Designing a minibinder for the tRNA-binding domain of a phenylalanine–tRNA ligase

A site built from nonpolar side chains, open backbone and acidic loops poses a mixed chemical problem. A binder has to cover the greasy surface while giving partners to the polar groups it takes away from water. Here that site is on the tRNA-binding domain of the phenylalanine–tRNA ligase beta subunit from Bifidobacterium longum.

Target sequence: SQVTGPIVVGYVVDATPEPQKNGKTINWCHVDCGDEWNETDEDGNKVPRGIICGAPNMKAGEKVVVTLPGAVLPGDFKIEPRKTYGHISNGMCASERELGLGDNHNGIILLRQYGFSEAEYE

Starting minibinder, 63 residues: MFNVVYIIEKDKKGAERVALIFDKETGKITKQSAYVFLKPNETLEELLERAKKIVEKLVKEFL

All structures and outcomes here come from computer prediction, and none was measured at the bench.

The binder starts with three strands and a helix against the target. Its first strand pairs with the backbone of target Ile7 and Val9, its second covers target Leu101, Tyr114 and Phe116, and its third strand and helix meet the target's C-terminal loop. Each step mutates the best design so far, the incumbent, and is judged against it.

1. Asn3His/Glu9Phe sharply decreases predicted affinity, so the starting design stays. In the incumbent, binder Asn3 hydrogen-bonds to the backbone of target Gly100, while binder Glu9 rests on target Val9 and forms a salt bridge with target Lys63. The mutant has no reliable placement on the target. Phenylalanine cannot replace the charge pair, a plausible cost, though the histidine may also contribute.

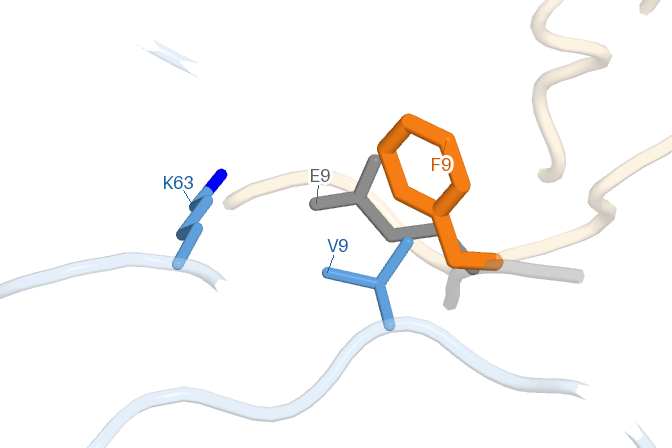
Glu9Phe overlaid on the incumbent's pose near target Val9 and Lys63, with the old side chain gray, the new one orange and target residues blue. Dashes in these pictures mark polar contacts in a single prediction; the text goes by what most predictions agree on, which may be fewer bonds.

2. Phe2Lys/Phe37Glu is predicted to diminish binding greatly and is dropped. Binder Phe2 has no lasting contact, but binder Phe37 lies against target Glu118. A glutamate there would put like charges together, which may be why no dependable complex emerges.

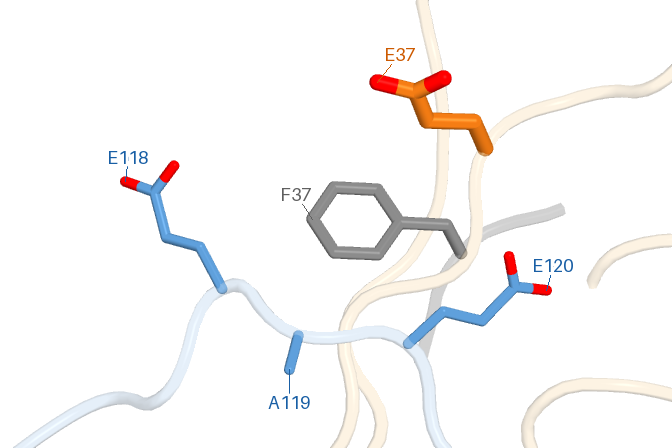
Phe37Glu overlaid on the incumbent's pose, with target Glu118, Ala119 and Glu120.

3. With Val5Tyr/Ser33Glu, predicted affinity decreases steeply, and the incumbent stands. Binder Val5 fits among target Ile7, Leu99 and Leu101. Binder Ser33 sits against target Tyr114 and Phe116 and hydrogen-bonds to the backbone of Gly115. The mutant's position is uncertain, but tyrosine could crowd the first site, and glutamate could bury a charge in the second.

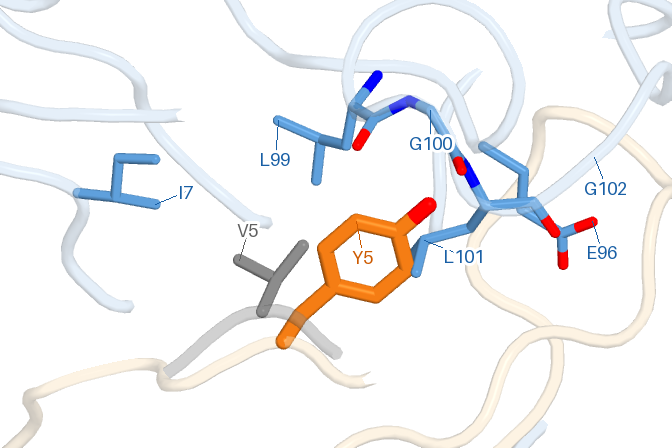
Val5Tyr superimposed on the incumbent's pose, near target Ile7, Leu99 and Leu101.

4. Asn3Gln/Ala19Tyr/Glu25Lys/Phe37Thr increases predicted affinity and becomes the incumbent. On the binder's second strand, Tyr19 keeps alanine's contact with target Phe116 and also reaches target Val9. Binder Lys25 gives a previously idle loop position a salt bridge to target Asp103, and binder Thr37 trades packing against target Glu118 for a hydrogen bond to it. Binder Gln3 loses the hydrogen bond to target Gly100 and only grazes that loop. Elsewhere, binder Lys24 engages target Glu96 and Leu101, and binder Arg17 no longer sits near the like charge of target Lys63, although binder Arg50 loses its bridge to target Glu120. Fuller packing and better charge matching probably help, but no single mutation can take the credit.

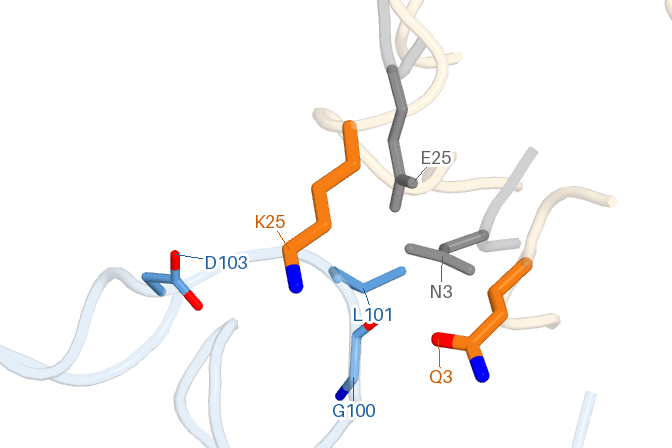
Asn3Gln and Glu25Lys, with target Gly100, Leu101 and Asp103.

5. Glu9Asp/Lys25Met brings a large decrease in predicted affinity and is discarded. Both binder positions hold salt bridges in the incumbent, Glu9 to target Lys63 and Lys25 to target Asp103. Aspartate keeps the charge but may be too short, and methionine has no charge at all. Either could account for the lack of a well-defined complex.

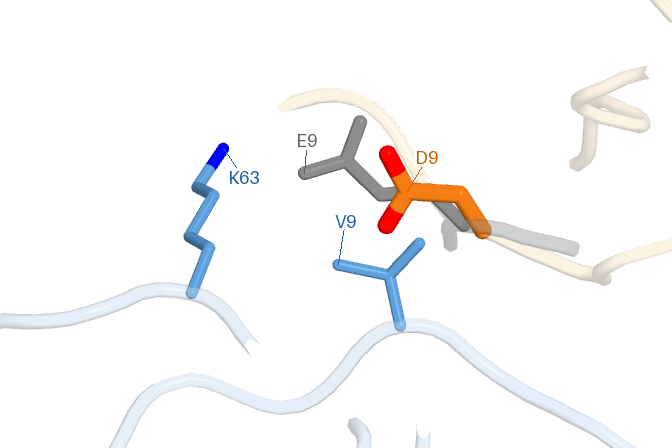
Glu9Asp beside target Val9 and Lys63.

6. Val5Ile/Ile8Tyr leaves predicted affinity about the same, so the incumbent stays. Binder Ile5 still touches target Leu99 and Leu101 but exchanges target Ile7 for Val3. Binder Tyr8 preserves the strand pairing, which uses only backbone atoms, and adds contact with target Val8. Binder Gln3 gains a hydrogen bond to the backbone of target Ser1, while binder Lys10 loses a salt bridge to target Glu36. The gains and losses may simply cancel.

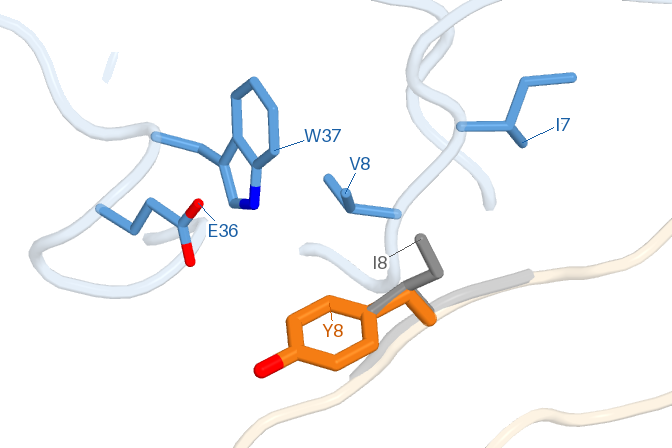
Ile8Tyr with target Ile7, Val8, Glu36 and Trp37.

7. Phe22Ile/Asn41Asp is predicted to boost binding, and both mutations carry forward. Binder Phe22 only brushes target Leu101, and neither new residue holds a contact. Nearby, binder Gln3 and Asp23 settle against target Leu101, and Gln3 hydrogen-bonds to the backbone of target Ser1, while binder Lys24 releases target Glu96 and Leu101. The effect may be indirect, as contacts at the mutated positions do not explain it.

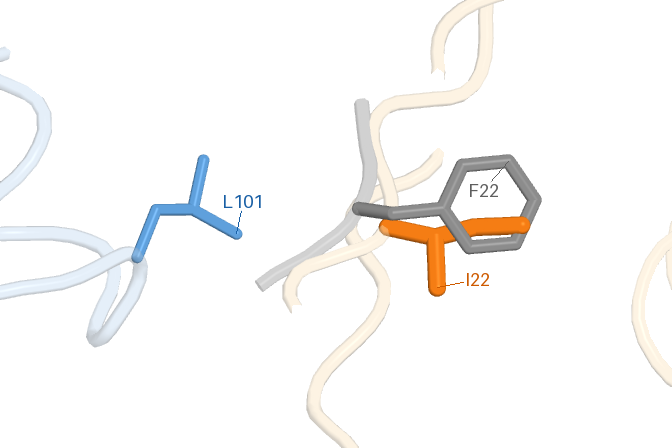
Phe22Ile near target Leu101.

8. Predicted affinity decreases heavily with Lys12His/Tyr19Phe/Lys39Met/Arg50Met, which is set aside. In the incumbent, binder Tyr19 covers target Val9 and Phe116, binder Lys39 and Arg50 lean on target Tyr121, and binder Lys12 skims target Asp32. The mutant sheds a hydroxyl and considerable positive charge, which could matter against an acidic target. Without a trustworthy bound structure, the cause stays open.

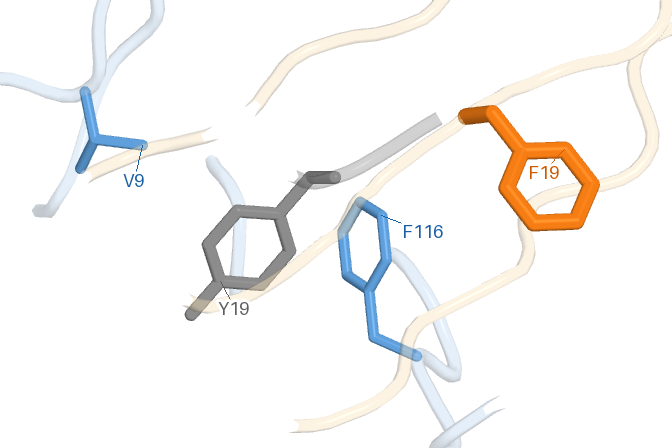
Tyr19Phe overlaid on the incumbent's pose, with target Val9 and Phe116.

9. Gln3Ala/Lys25Arg/Lys39Arg/Arg50Pro is predicted to diminish binding severely, and none of it is kept. Binder Gln3 hydrogen-bonds to the target backbone at Ser1 and Leu99, which alanine's side chain cannot do. Binder Lys25, now bonded to the backbone of target Gly100, and binder Lys39, on target Tyr121, both stay positive as arginines. Proline could distort the binder helix where Arg50 meets target Tyr121. The mutant's docking is too uncertain to separate these effects.

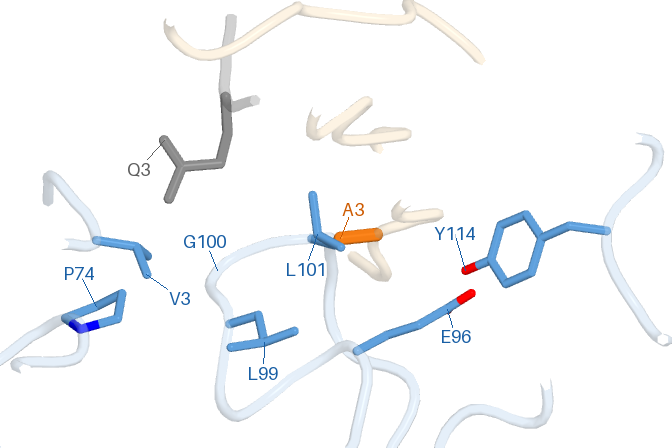
Gln3Ala superimposed on the incumbent's pose, near target Leu99, Gly100 and Leu101.

10. Gln3Phe/Tyr6Leu greatly decreases predicted affinity and is rejected. Binder Tyr6 has only marginal contact with target Ile7, though it may support the binder's own fold. Phenylalanine offers bulk at position 3 but cannot reproduce glutamine's hydrogen bonds to target Ser1 and Leu99, a possible reason the binder finds no clear seat.

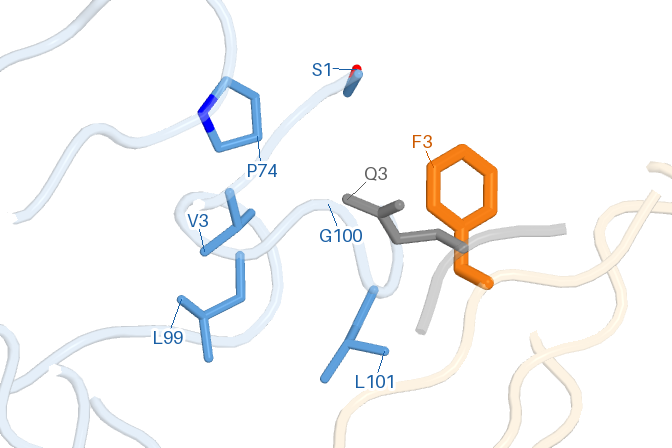
Gln3Phe among target Ser1, Val3, Pro74 and Leu99 to Leu101.

11. For Gln3Ile/Ile21Val, the decrease in predicted affinity is large, and the incumbent holds. Binder position 3 again loses its amide. Binder Ile21 nestles against target Leu101, Tyr114 and Phe116, a patch that the smaller valine would probably fill less well. No reliable complex shows which loss matters more.

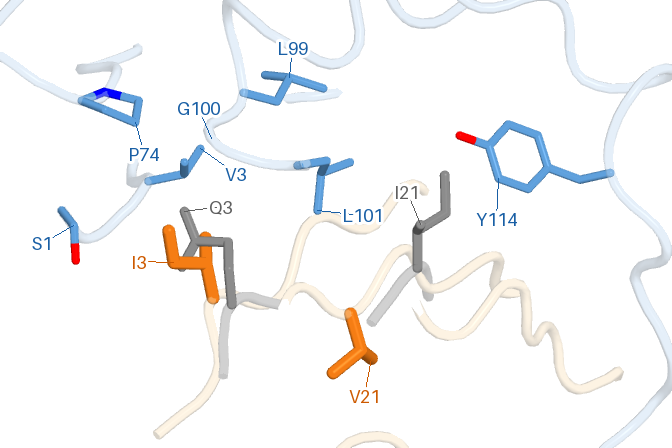
Gln3Ile and Ile21Val overlaid on the incumbent's pose, near target Ser1, Leu99, Leu101 and Tyr114.

12. Glu9Ala/Lys10Gln/Lys12Asp/Ile54Phe is predicted to diminish binding sharply and is dropped. The mutations remove the charges that link binder Glu9 to target Lys63 and binder Lys10 to target Glu36. They also put an acid near target Asp32 and a ring where binder Ile54 meets target Ala119. Any of these could leave the interface unresolved.

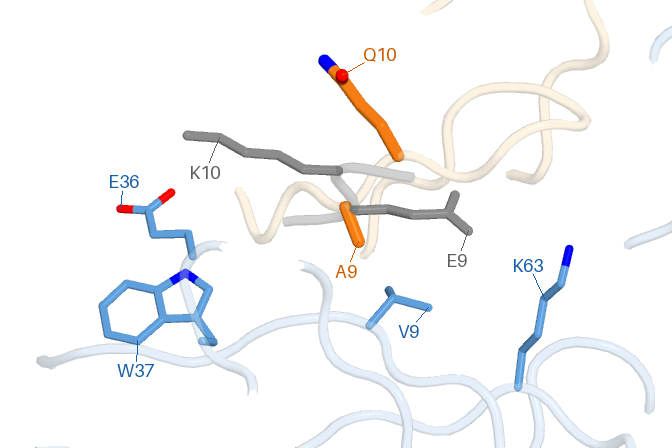
Glu9Ala and Lys10Gln, with target Val9, Glu36, Trp37 and Lys63.

13. Tyr19Val/Lys39Ile decreases predicted affinity by a wide margin, leaving the incumbent in place. Valine probably cannot span target Val9 and Phe116 as binder Tyr19 does, and branched isoleucine may fit target Tyr121 less well than the binder's flexible Lys39. Both are inferences, since the mutant docks in no dependable way.

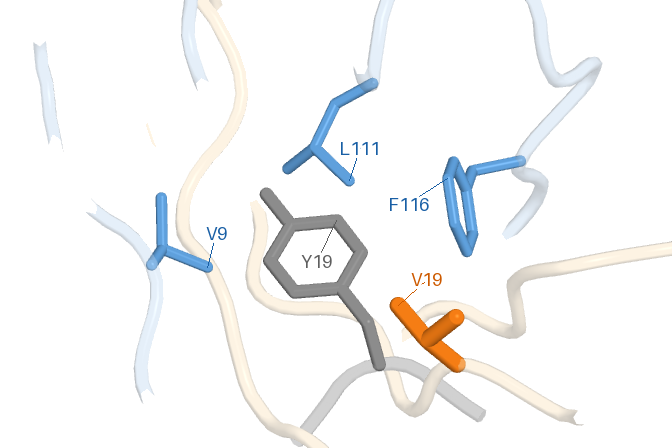
Tyr19Val superimposed on the incumbent's pose, with target Val9, Leu111 and Phe116.

14. With Ile7Leu/Leu20Val, predicted affinity decreases steeply, and neither mutation is kept. Binder Ile7 sits among target Ile7, Val8, Val9 and Val65, whereas binder Leu20 hardly reaches target Phe116. Leucine is as greasy as isoleucine but branches differently and is less at home in a strand. The loss of a clear binding mode may therefore reflect shape, though Leu20Val could also disturb the binder's fold.

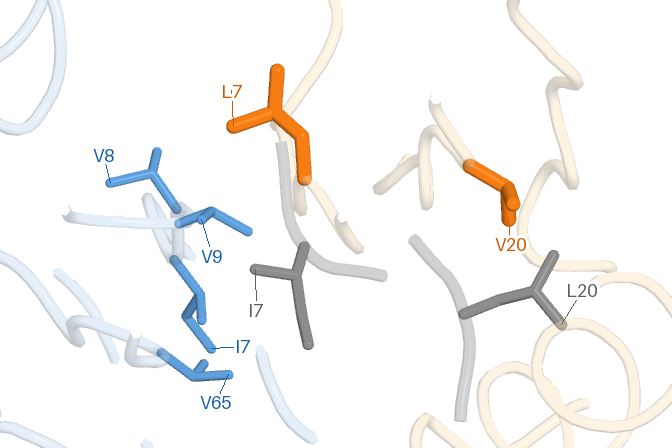
Ile7Leu and Leu20Val, with target Ile7, Val8, Val9 and Val65.

15. Gln32Ile/Phe62Asn increases predicted affinity and takes over as the incumbent. Neither position, on the binder's third strand and helix respectively, holds a target contact before or after. Binder Ile54 gains contact with target Tyr121 as binder Lys39 loses it, and binder Asp23 gives up a hydrogen bond to the backbone of target Gly102. Isoleucine may steady the strand, but the contacts offer no direct explanation.

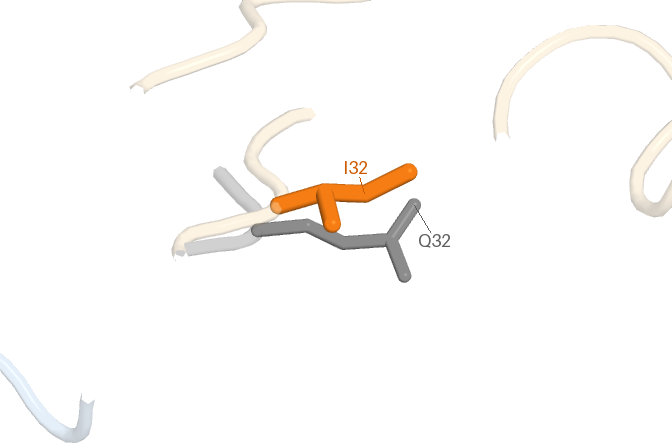
Gln32Ile, with no target residue close enough to draw.

16. Ile7Gln/Ile8Ser/Ala34Thr/Ile54Trp is predicted to diminish binding greatly and is discarded. Polar side chains replace binder Ile7 in the target's aliphatic patch and binder Ile8 against target Trp37. Larger ones replace binder Ala34, at the fringe of the target's C-terminal loop, and binder Ile54, against target Ala119 to Tyr121. Lost nonpolar packing and added crowding could both explain why no convincing complex forms.

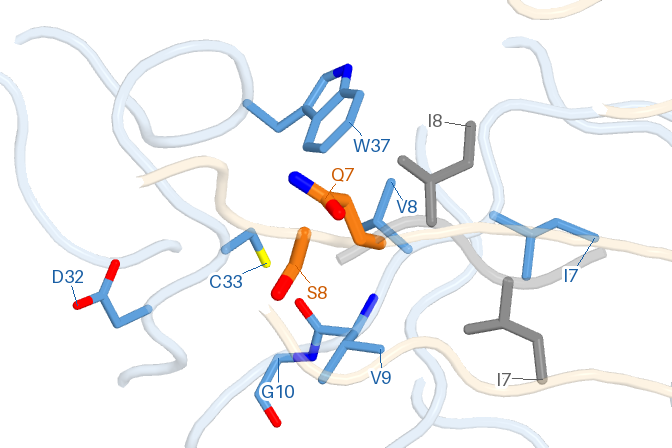
Ile7Gln and Ile8Ser overlaid on the incumbent's pose, near target Ile7, Val8, Val9 and Trp37.

The best design overall comes from step 15 and carries Asn3Gln/Ala19Tyr/Phe22Ile/Glu25Lys/Gln32Ile/Phe37Thr/Asn41Asp/Phe62Asn. Its predicted binding is far better than the starting design's, and its modelled interface is well defined.

Final sequence: MFQVVYIIEKDKKGAERVYLIIDKKTGKITKISAYVTLKPDETLEELLERAKKIVEKLVKENL

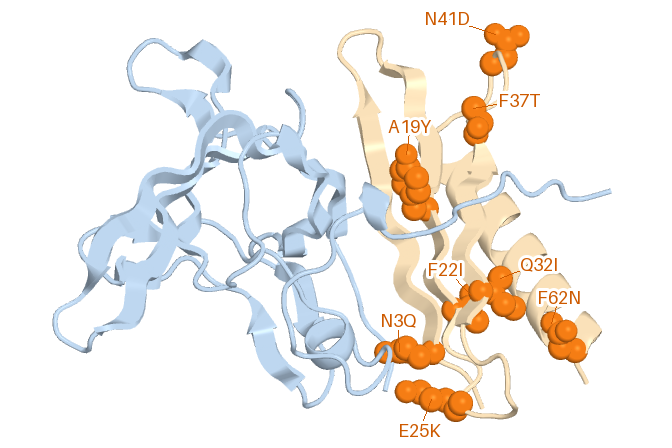
The final complex, with the target pale blue, the binder pale orange and side chains that differ from the start as orange spheres.

What does this target want from a binder? The predictions favor backbone pairing, from binder Ile8 to target Ile7 and Val9 and from binder Tyr35 to target Ser117 and Ala119, around a closely fitted nonpolar center. That center uses branched aliphatic side chains at binder positions 5, 7 and 21, plus a tyrosine at 19 that reaches target Val9, Leu111 and Phe116. On the helix, binder Lys53 and Ile54 cover target Tyr121. There is some latitude, since isoleucine at 5 and tyrosine at 8 are tolerated together.

At the rim, the predictions favor complementary charges: binder Glu9, Lys10 and Lys31 opposite target Lys63, Glu36 and Glu96. They also favor hydrogen-bond donors, with binder Gln3 and Lys25 reaching the target backbone and binder Thr37 reaching target Glu118. Because mutations always come in groups here, cautions about single positions are tentative. Still, the predictions argue against removing those polar links, placing an acid opposite target Glu118, or making the nonpolar center smaller, more polar or overcrowded.